# Mutations in a minibinder against a Kineosporia NTF2 family protein

The target was a nuclear transport factor 2 (NTF2) family protein from Kineosporia.

Target sequence: MDAFEQTVRRYLALLATGTTAEIIDCFAPGATVEDPAGGPVLTGPAELQKLYGSLESTQRATDLHWLRVGGPCAVFGFSVSAGAHEIDVVEVMTFDAEARITSMRAFWGPDDIMTHSSPTTAEPAPR

Starting binder sequence: MRTARAIFRLAFGAGDALKDAYARALETGDESGLDESDRERFRFQRRTFGKPFRDLLEEYAREQ

Co-folded model of the target and the binder:
């Protein structure tokens, strides 16, 4: 498995069930985050802690839909869900030589937030 | 049960400690409970997400 693909999959797994510290450890020192893209650029442990630390005590899941690696970059689509809510996101990441994330921009907006009417059975899982 | 709490924290990165300050800023315009970084994020989120942001924050504030 490509090292950048491994980082993306690890990041998504940690986003679902990892600690804030484990998520932040996926990033290189000085890495930048825009979430969503066009918003304030976050950098440094304190700002990343604010972003990812808000997930603590939240039951959540992630599901990778597609991934493309090109050069030192990856572009991927995934969903994050909690309760009846789901967000569809496209992210672009860049990496250093140790496959740590050097930048991340998340592309999503108000139309990508979905609230499900809690069907009696789970919808077919994305595969 | 606490579905607005989960999605609001996930989408907007504003946990329980910021909930009351966000709600106050939205309802009254009083942003004094937000530090500079949080204020920039709040303003961007409100502007960019509009009604979904307001609705989820109001639901979250009611969930206690």
């Amino acid at each position: 498995m490509d090292a950048f693909e491994q980082t993306v999959r690890r990041y998504l797994a940690l986003l679902a069930t990892g600690t804030t510290a484990e998520i932040i450890d996926c990033f290189a020192p000085g890495a930048t985050v825009e979430d969503p893209a066009g918003g304030p650029v976050l950098t440094g442990p304190a700002e990343l802690q604010k972003l990812y630390g808000s997930l603590e005590s939240t039951q959540r899941a992630t599901d990778l839909h597609w991934l493309r690696v090109g050069g030192p970059c990856a572009v991927f689509g995934f969903s994050v869900s909690a309760g009846a809510h789901e967000i569809d996101v496209v992210e672009v990441m860049t990496f250093d030589a140790e496959a740590r994330i050097t930048s991340m921009r998340a592309f999503w907006g108000p139309d990508d937030i979905m609230t499900h009417s809690s069907p009696t059975t789970a919808e077919p899982a994305p595969r | 049960m606490r579905t607005a709490r989960a999605i609001f924290r996930l989408a907007f990165g504003a946990g329980d400690a910021l909930k009351d300050a966000y709600a106050r800023a939205l309802e009254t315009g009083d942003e004094s409970g937000l530090d500079e970084s949080d204020r920039e994020r709040f303003r961007f989120q409100r502007r960019t997400f509009g009604k979904p942001f307001r609705d989820l924050l109001e639901e979250y504030a009611r969930e206690q």

All structures here were computed, and every effect on binding is a prediction that has not been checked by experiment.

Step 1. A4S/L10I/A14N/F44Q was applied to the starting design, the first reference. Binder Leu10, in helix 1, had rested against target Leu55, Val80 and Ile87, while Phe44, in helix 3, covered the target loop of Pro36, Gly38, Gly39 and Pro40. Ala4 and Ala14 had grazed target His85 and Ser54, respectively. The variant was predicted to bind more weakly and could not be placed reliably on the target. Trading an aromatic ring for polar glutamine may have cost packing, although no mutation was tested alone.

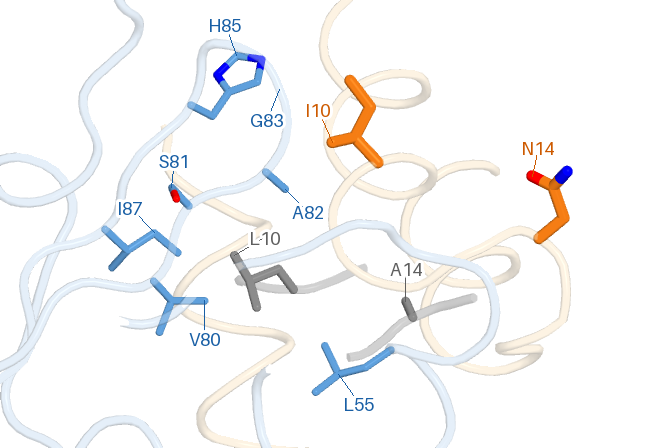
L10I and A14N overlaid on the reference pose near target Leu55, Val80 and Ile87, with old side chains gray, new ones orange and target residues blue. Only one of the repeated predictions is pictured each time, with dashes for its possible hydrogen bonds; some don't hold up in repeat predictions, and the text doesn't count them.

Step 2. R41K/F49V changed two residues of binder helix 3. Arg41 had lightly touched target Pro40 and Lys50, and Phe49 had nestled among target Pro36, Trp108, Gly109, Pro110 and Ile113. Predicted binding was weaker, and the binder's position was uncertain. Valine is probably too short to span the proline and tryptophan surfaces that a phenyl ring reaches, though the lysine may also have mattered.

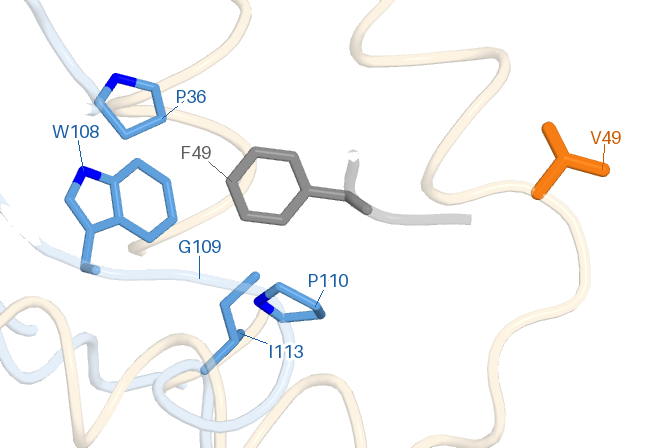
F49V overlaid on the reference pose, with target Pro36, Trp108, Pro110 and Ile113.

Step 3. R5K/L10G/R41A/F44Y replaced the binder's Leu10 and Phe44, both nonpolar contacts, along with two peripheral arginines: Arg5, near target Ser57 and Thr58, and Arg41, near target Pro40 and Lys50. This design was expected to bind more weakly. No dependable complex emerged, but glycine removes the leucine side chain and tends to loosen a helix, which makes it a plausible cause.

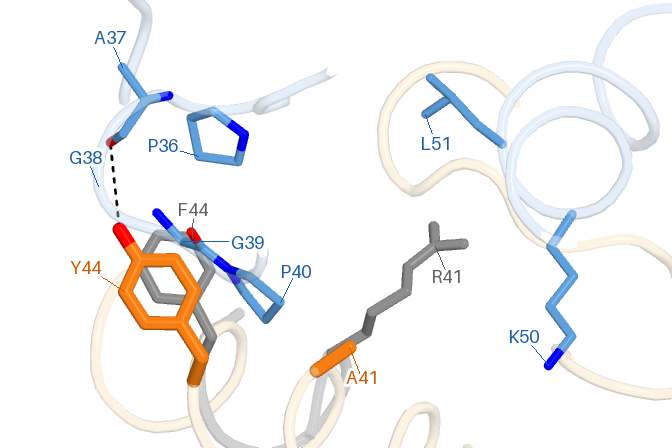
F44Y and R41A beside target Pro36 to Pro40, Lys50 and Leu51.

Step 4. P52L/E58R altered binder helix 4, where Pro52 had just reached target Pro110 and Glu58 had no lasting contact. The variant was predicted to bind more tightly and became the reference. Leu52 settled against target Pro110, while Arg58 stayed out of the interface. Elsewhere, binder Ile7 gained target Ile113, Arg9 gained a hydrogen bond to target Ser57, and Leu10 lost target Leu55. Leucine may have helped through its longer nonpolar side chain and its preference for helices, but its effect was not separated from that of Arg58.

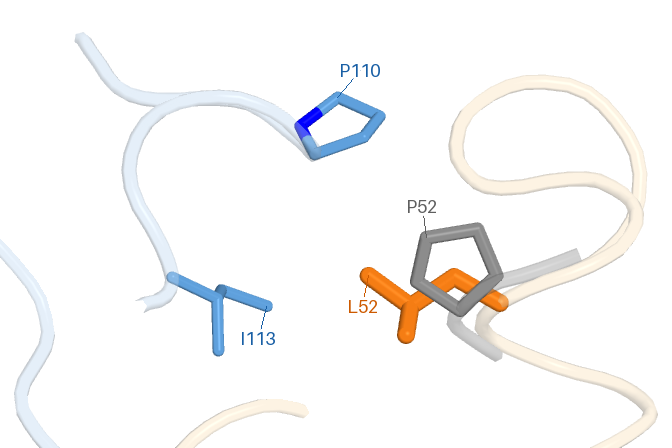
P52L with target Pro110 and Ile113.

Step 5. In G13L/R41A, the binder gave up a loop glycine that had skimmed target Lys50, Leu51 and Ser54, and an arginine that now lay against target Leu42. The result was predicted to bind much more weakly, with no well-defined placement. Leucine may have crowded the target or strained a turn that needed glycine, and alanine probably could not reach Leu42.

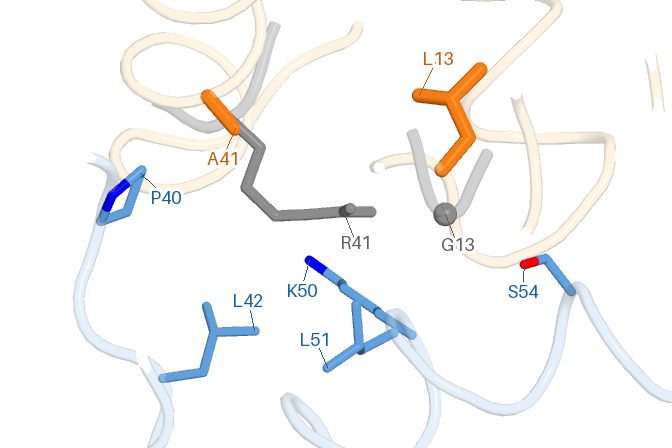
G13L and R41A with target Pro40, Leu42, Lys50, Leu51 and Ser54.

Step 6. T3E/F44Y changed binder Thr3, which had leaned on target His85 and hydrogen-bonded to it through the backbone, and Phe44, which had covered the target's Pro36 to Pro40 loop. Modeled binding was weaker. Tyr44 kept the loop contacts and added a hydrogen bond to the backbone of target Ala37. Glu3 met target Gly83 and bonded to the Ala84 backbone, but no longer held His85. That loss may have outweighed the new bonds.

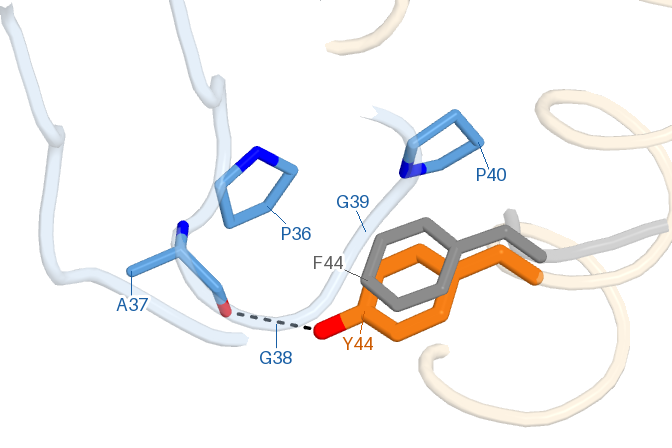
F44Y and the target loop from Pro36 to Pro40.

Step 7. A11D/R41Q replaced binder Ala11, in helix 1 against target Trp108, and Arg41, against target Leu42. The pair was predicted to bind far more weakly than the reference, and its contacts could not be assigned. Burying a charged aspartate against tryptophan would be costly and is a likely explanation, although the loss of arginine may have contributed.

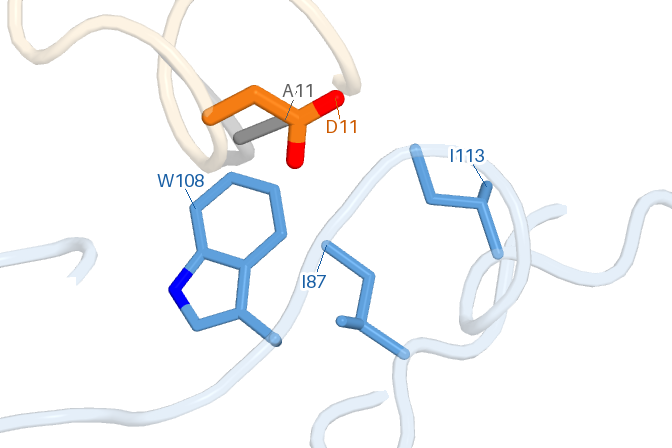
A11D with target Ile87, Trp108 and Ile113.

Step 8. R5E/A6L/I7L/L52P combined three mutations in binder helix 1 with a return to proline at position 52. Arg5 had brushed target Ser57, and Ala6 target Thr58 and Ala82. Ile7 had sat against target His85, Ile87 and Ile113, and Leu52 against target Pro110. The prediction was for weaker binding. Leu6 made fuller contact with Thr58 and Ala82, but Leu7 lost Ile87, and neither Glu5 nor Pro52 stayed in touch with the target. Undoing part of step 4 could account for some of the decline.

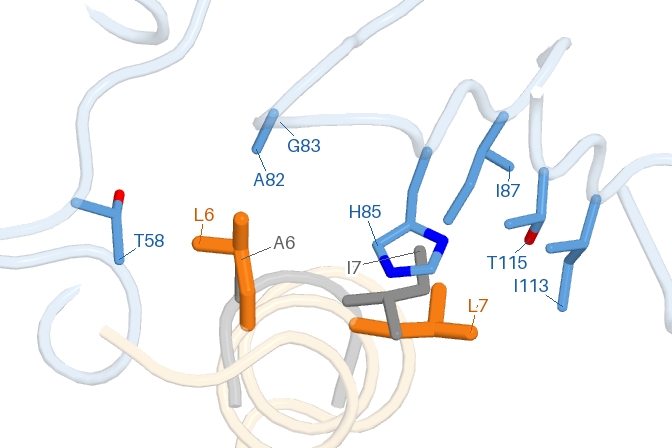
I7L and A6L with target Thr58, Ala82, His85, Ile87 and Ile113.

Step 9. I7S/D35Q exchanged binder Ile7, which had contacted target His85, Ile87 and Ile113, and the loop residue Asp35, which had formed a salt bridge with target Lys50. The variant was computed to bind more weakly and had no trustworthy bound arrangement. Serine offers little nonpolar surface and glutamine has no charge to pair with lysine, so either could have been responsible.

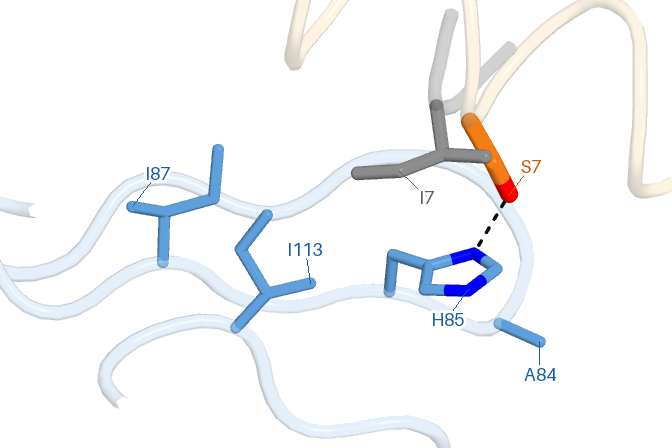
I7S with target Ala84, His85, Ile87 and Ile113.

Step 10. A6M/R9L/F44W/L52M involved three binder helices. Arg9 had hydrogen-bonded to target Ser54, Glu56 and Ser57, and Ala6 had lain at the edge of target Thr58 and Ala82. Phe44 had covered the target's Pro36 to Pro40 loop, and Leu52 target Pro110. Predicted binding fell sharply, leaving the geometry unresolved. Leucine cannot make arginine's side-chain hydrogen bonds, and tryptophan may have been too bulky for the loop.

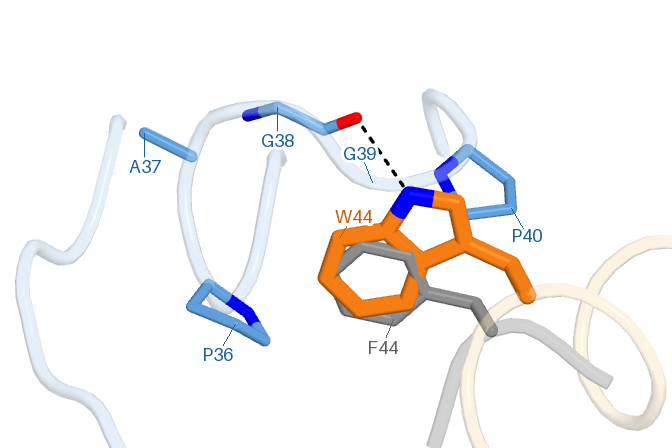
F44W beside target residues Pro36 to Pro40.

Step 11. G15A/F44N changed a binder loop glycine that had made glancing contact with target Ser54, together with the ring lying across target Pro36, Gly38, Gly39 and Pro40. The design was expected to bind much more weakly and could not be positioned with confidence. Glycines expose flat stretches of backbone that suit an aromatic face, and the small, polar asparagine probably covered them poorly. Alanine may also have restricted the binder's loop.

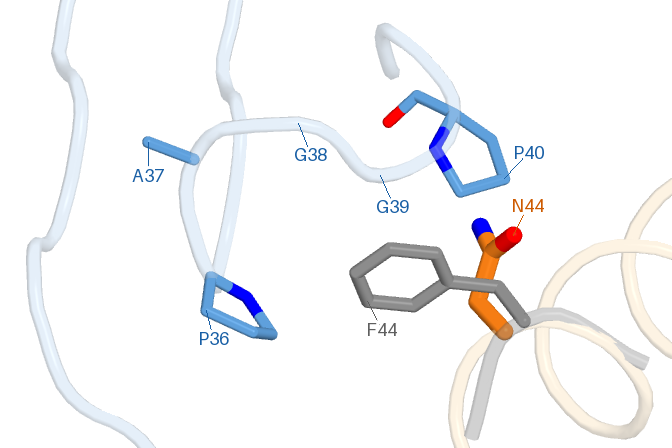
F44N overlaid on the reference pose, with target Pro36 to Pro40.

Step 12. R2S/T3E/A6I/I7L reworked the binder's N-terminal end. Arg2 had no persistent partner, Thr3 had held target His85, Ala6 had grazed target Thr58 and Ala82, and Ile7 had contacted target His85, Ile87 and Ile113. This variant was predicted to bind much more tightly and became the reference. Glu3 kept the packing and backbone bond to His85, added another hydrogen bond to it, and bonded to the backbone of target Ala84. Ile6 lay against target Ala82 and Gly83, Leu7 kept His85 and Ile113, and Ser2 remained free. Binder Leu52 lost target Pro110. A firmer grip on the target's Ala82 to His85 turn probably explained the gain. Since T3E and I7L had each appeared in an unfavorable variant, the credit belonged to the combination.

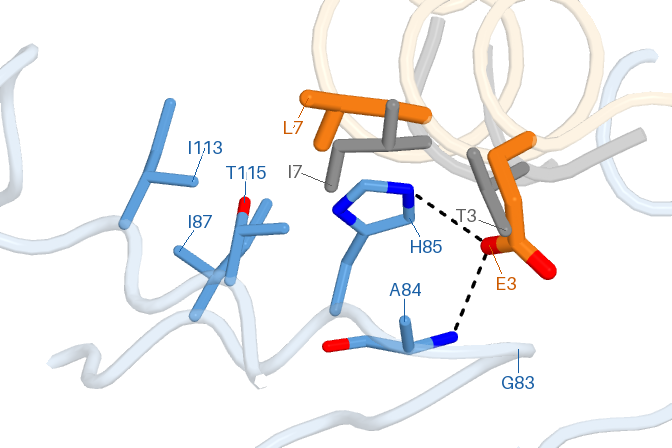
I7L and T3E with target Gly83, Ala84, His85, Ile87 and Ile113.

Step 13. K19I/E40A removed two binder charges: Lys19, in helix 2 with no stable target contact, and Glu40, in helix 3 against target Pro40. Tighter binding was predicted, and both mutations were carried into the reference. Ala40 still met Pro40, and Ile19 stayed outside the interface. Binder Glu3 gained packing against target Ala84, and Leu10 against target Ser81 and Ala82, while Leu7 lost target Ile113 and Arg9 lost its hydrogen bonds to target Ser54. A small, helix-favoring alanine may suit the nonpolar proline better than glutamate does, but these mixed changes did not establish a cause.

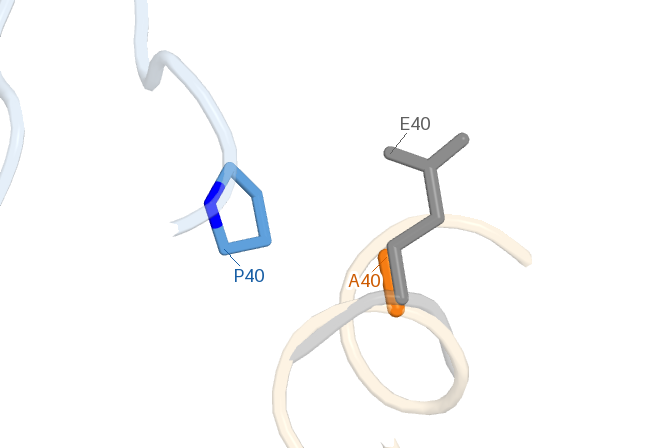
E40A with target Pro40.

Step 14. F44Y/Y60W added a hydroxyl to the binder ring covering target Pro36 to Pro40 and enlarged Tyr60, a helix 4 residue without a regular target partner. The variant was predicted to bind far more weakly. Tyr44 retained the loop contacts, and Trp60 made no lasting ones. Binder Met1 and Arg9 lost their hold on target Ser57 and Glu3 its packing against target Ala84, although Arg9 regained a bond to the target's Ser54 backbone. These modest shifts did not explain so large a drop.

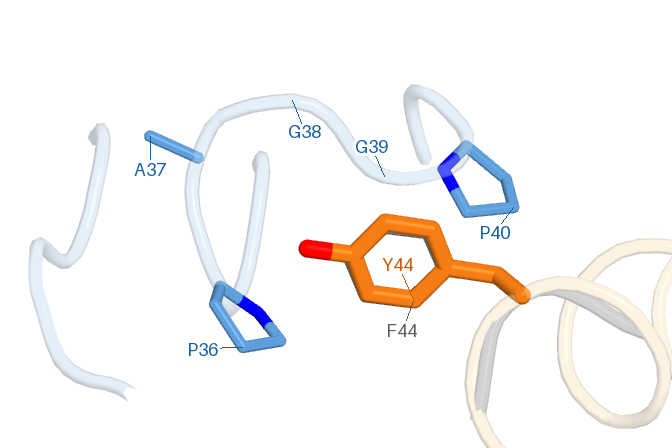
F44Y with target Pro36, Ala37, Gly38, Gly39 and Pro40.

Step 15. F44Y/L56A paired the same substitution over the target loop with a shortening of binder Leu56, another helix 4 residue outside the interface. Predicted binding was essentially unchanged, and the reference was kept. Tyr44 covered the loop and bonded to the backbone of target Ala37, while Ala56 remained out of contact. Binder Ile6 picked up target His85, and Leu52 target Ile113. Tyrosine thus seemed tolerable in this setting, suggesting that the drop in step 14 involved Trp60, alone or together with Tyr44.

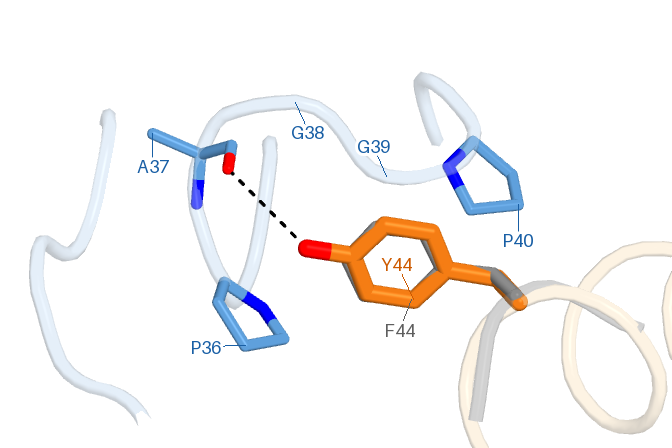
F44Y alongside the target's Pro36 to Pro40 segment.

Step 16. L10W/D38W/A40I/F49I replaced four contacting binder residues. Leu10 had lain against target Val80, Ser81, Ala82, His85 and Ile87, and Asp38 had formed a salt bridge with target Lys50. Ala40 had touched target Pro40, and Phe49 had occupied the patch around target Trp108. The design was modeled to bind much more weakly, with no reliable orientation. Tryptophan may have overfilled the space at position 10, while the other mutations removed a complementary charge, added bulk and took away an aromatic ring.

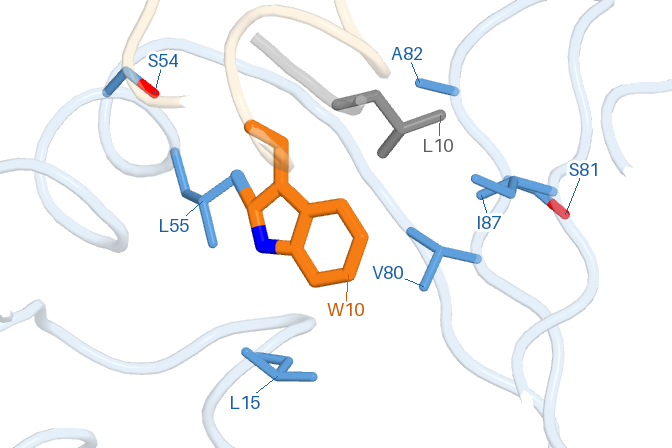
L10W with target Leu15, Ser54, Leu55, Val80, Ala82 and Ile87.

The best design overall came from step 13. It carried R2S/T3E/A6I/I7L/K19I/E40A/P52L/E58R and was predicted to bind much more tightly than the starting binder, through a confidently modeled interface.

Final binder sequence: MSEARILFRLAFGAGDALIDAYARALETGDESGLDESDRARFRFQRRTFGKLFRDLLREYAREQ

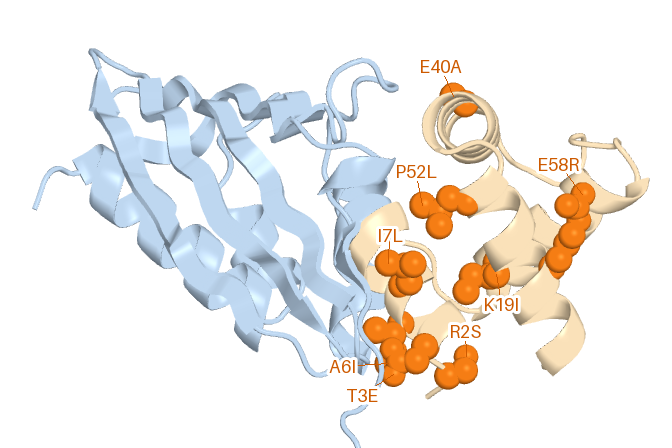
The whole final complex, with the target pale blue, the binder pale orange and side chains that differ from the start as orange spheres.

For this target, the predictions favored a binder whose helix 1 lay closely along target Val80 to Ile87. The preferred combination had Glu3 hydrogen-bonding to target Ala84 and His85, followed by medium-sized aliphatic side chains at Ile6, Leu7 and Leu10. It kept a small, nonpolar Ala11 against target Trp108 and a hydrogen-bond donor, Arg9, beside target Ser57.

In binder helix 3, the predictions favored two aromatic rings: Phe44 across the target's Pro36 to Pro40 loop, and Phe49 among target Pro36, Trp108, Pro110 and Ile113. Tyrosine at position 44 was at best part of a neutral change. Around these rings, the acidic Asp35 and Asp38 paired with target Lys50, while the nonpolar Ala40 and Leu52 met target Pro40 and Pro110, respectively.

The disfavored variants pointed to several things to avoid in the binder: polar residues at positions 7 and 11, amides or tryptophan at 44, smaller aliphatic residues at 49, and proline at 52. Replacing Arg9, Leu10, Arg41, either aspartate, or the loop residues Gly13 and Gly15 also accompanied weaker predicted binding. Every step changed several residues, so each of these preferences was inferred from combinations.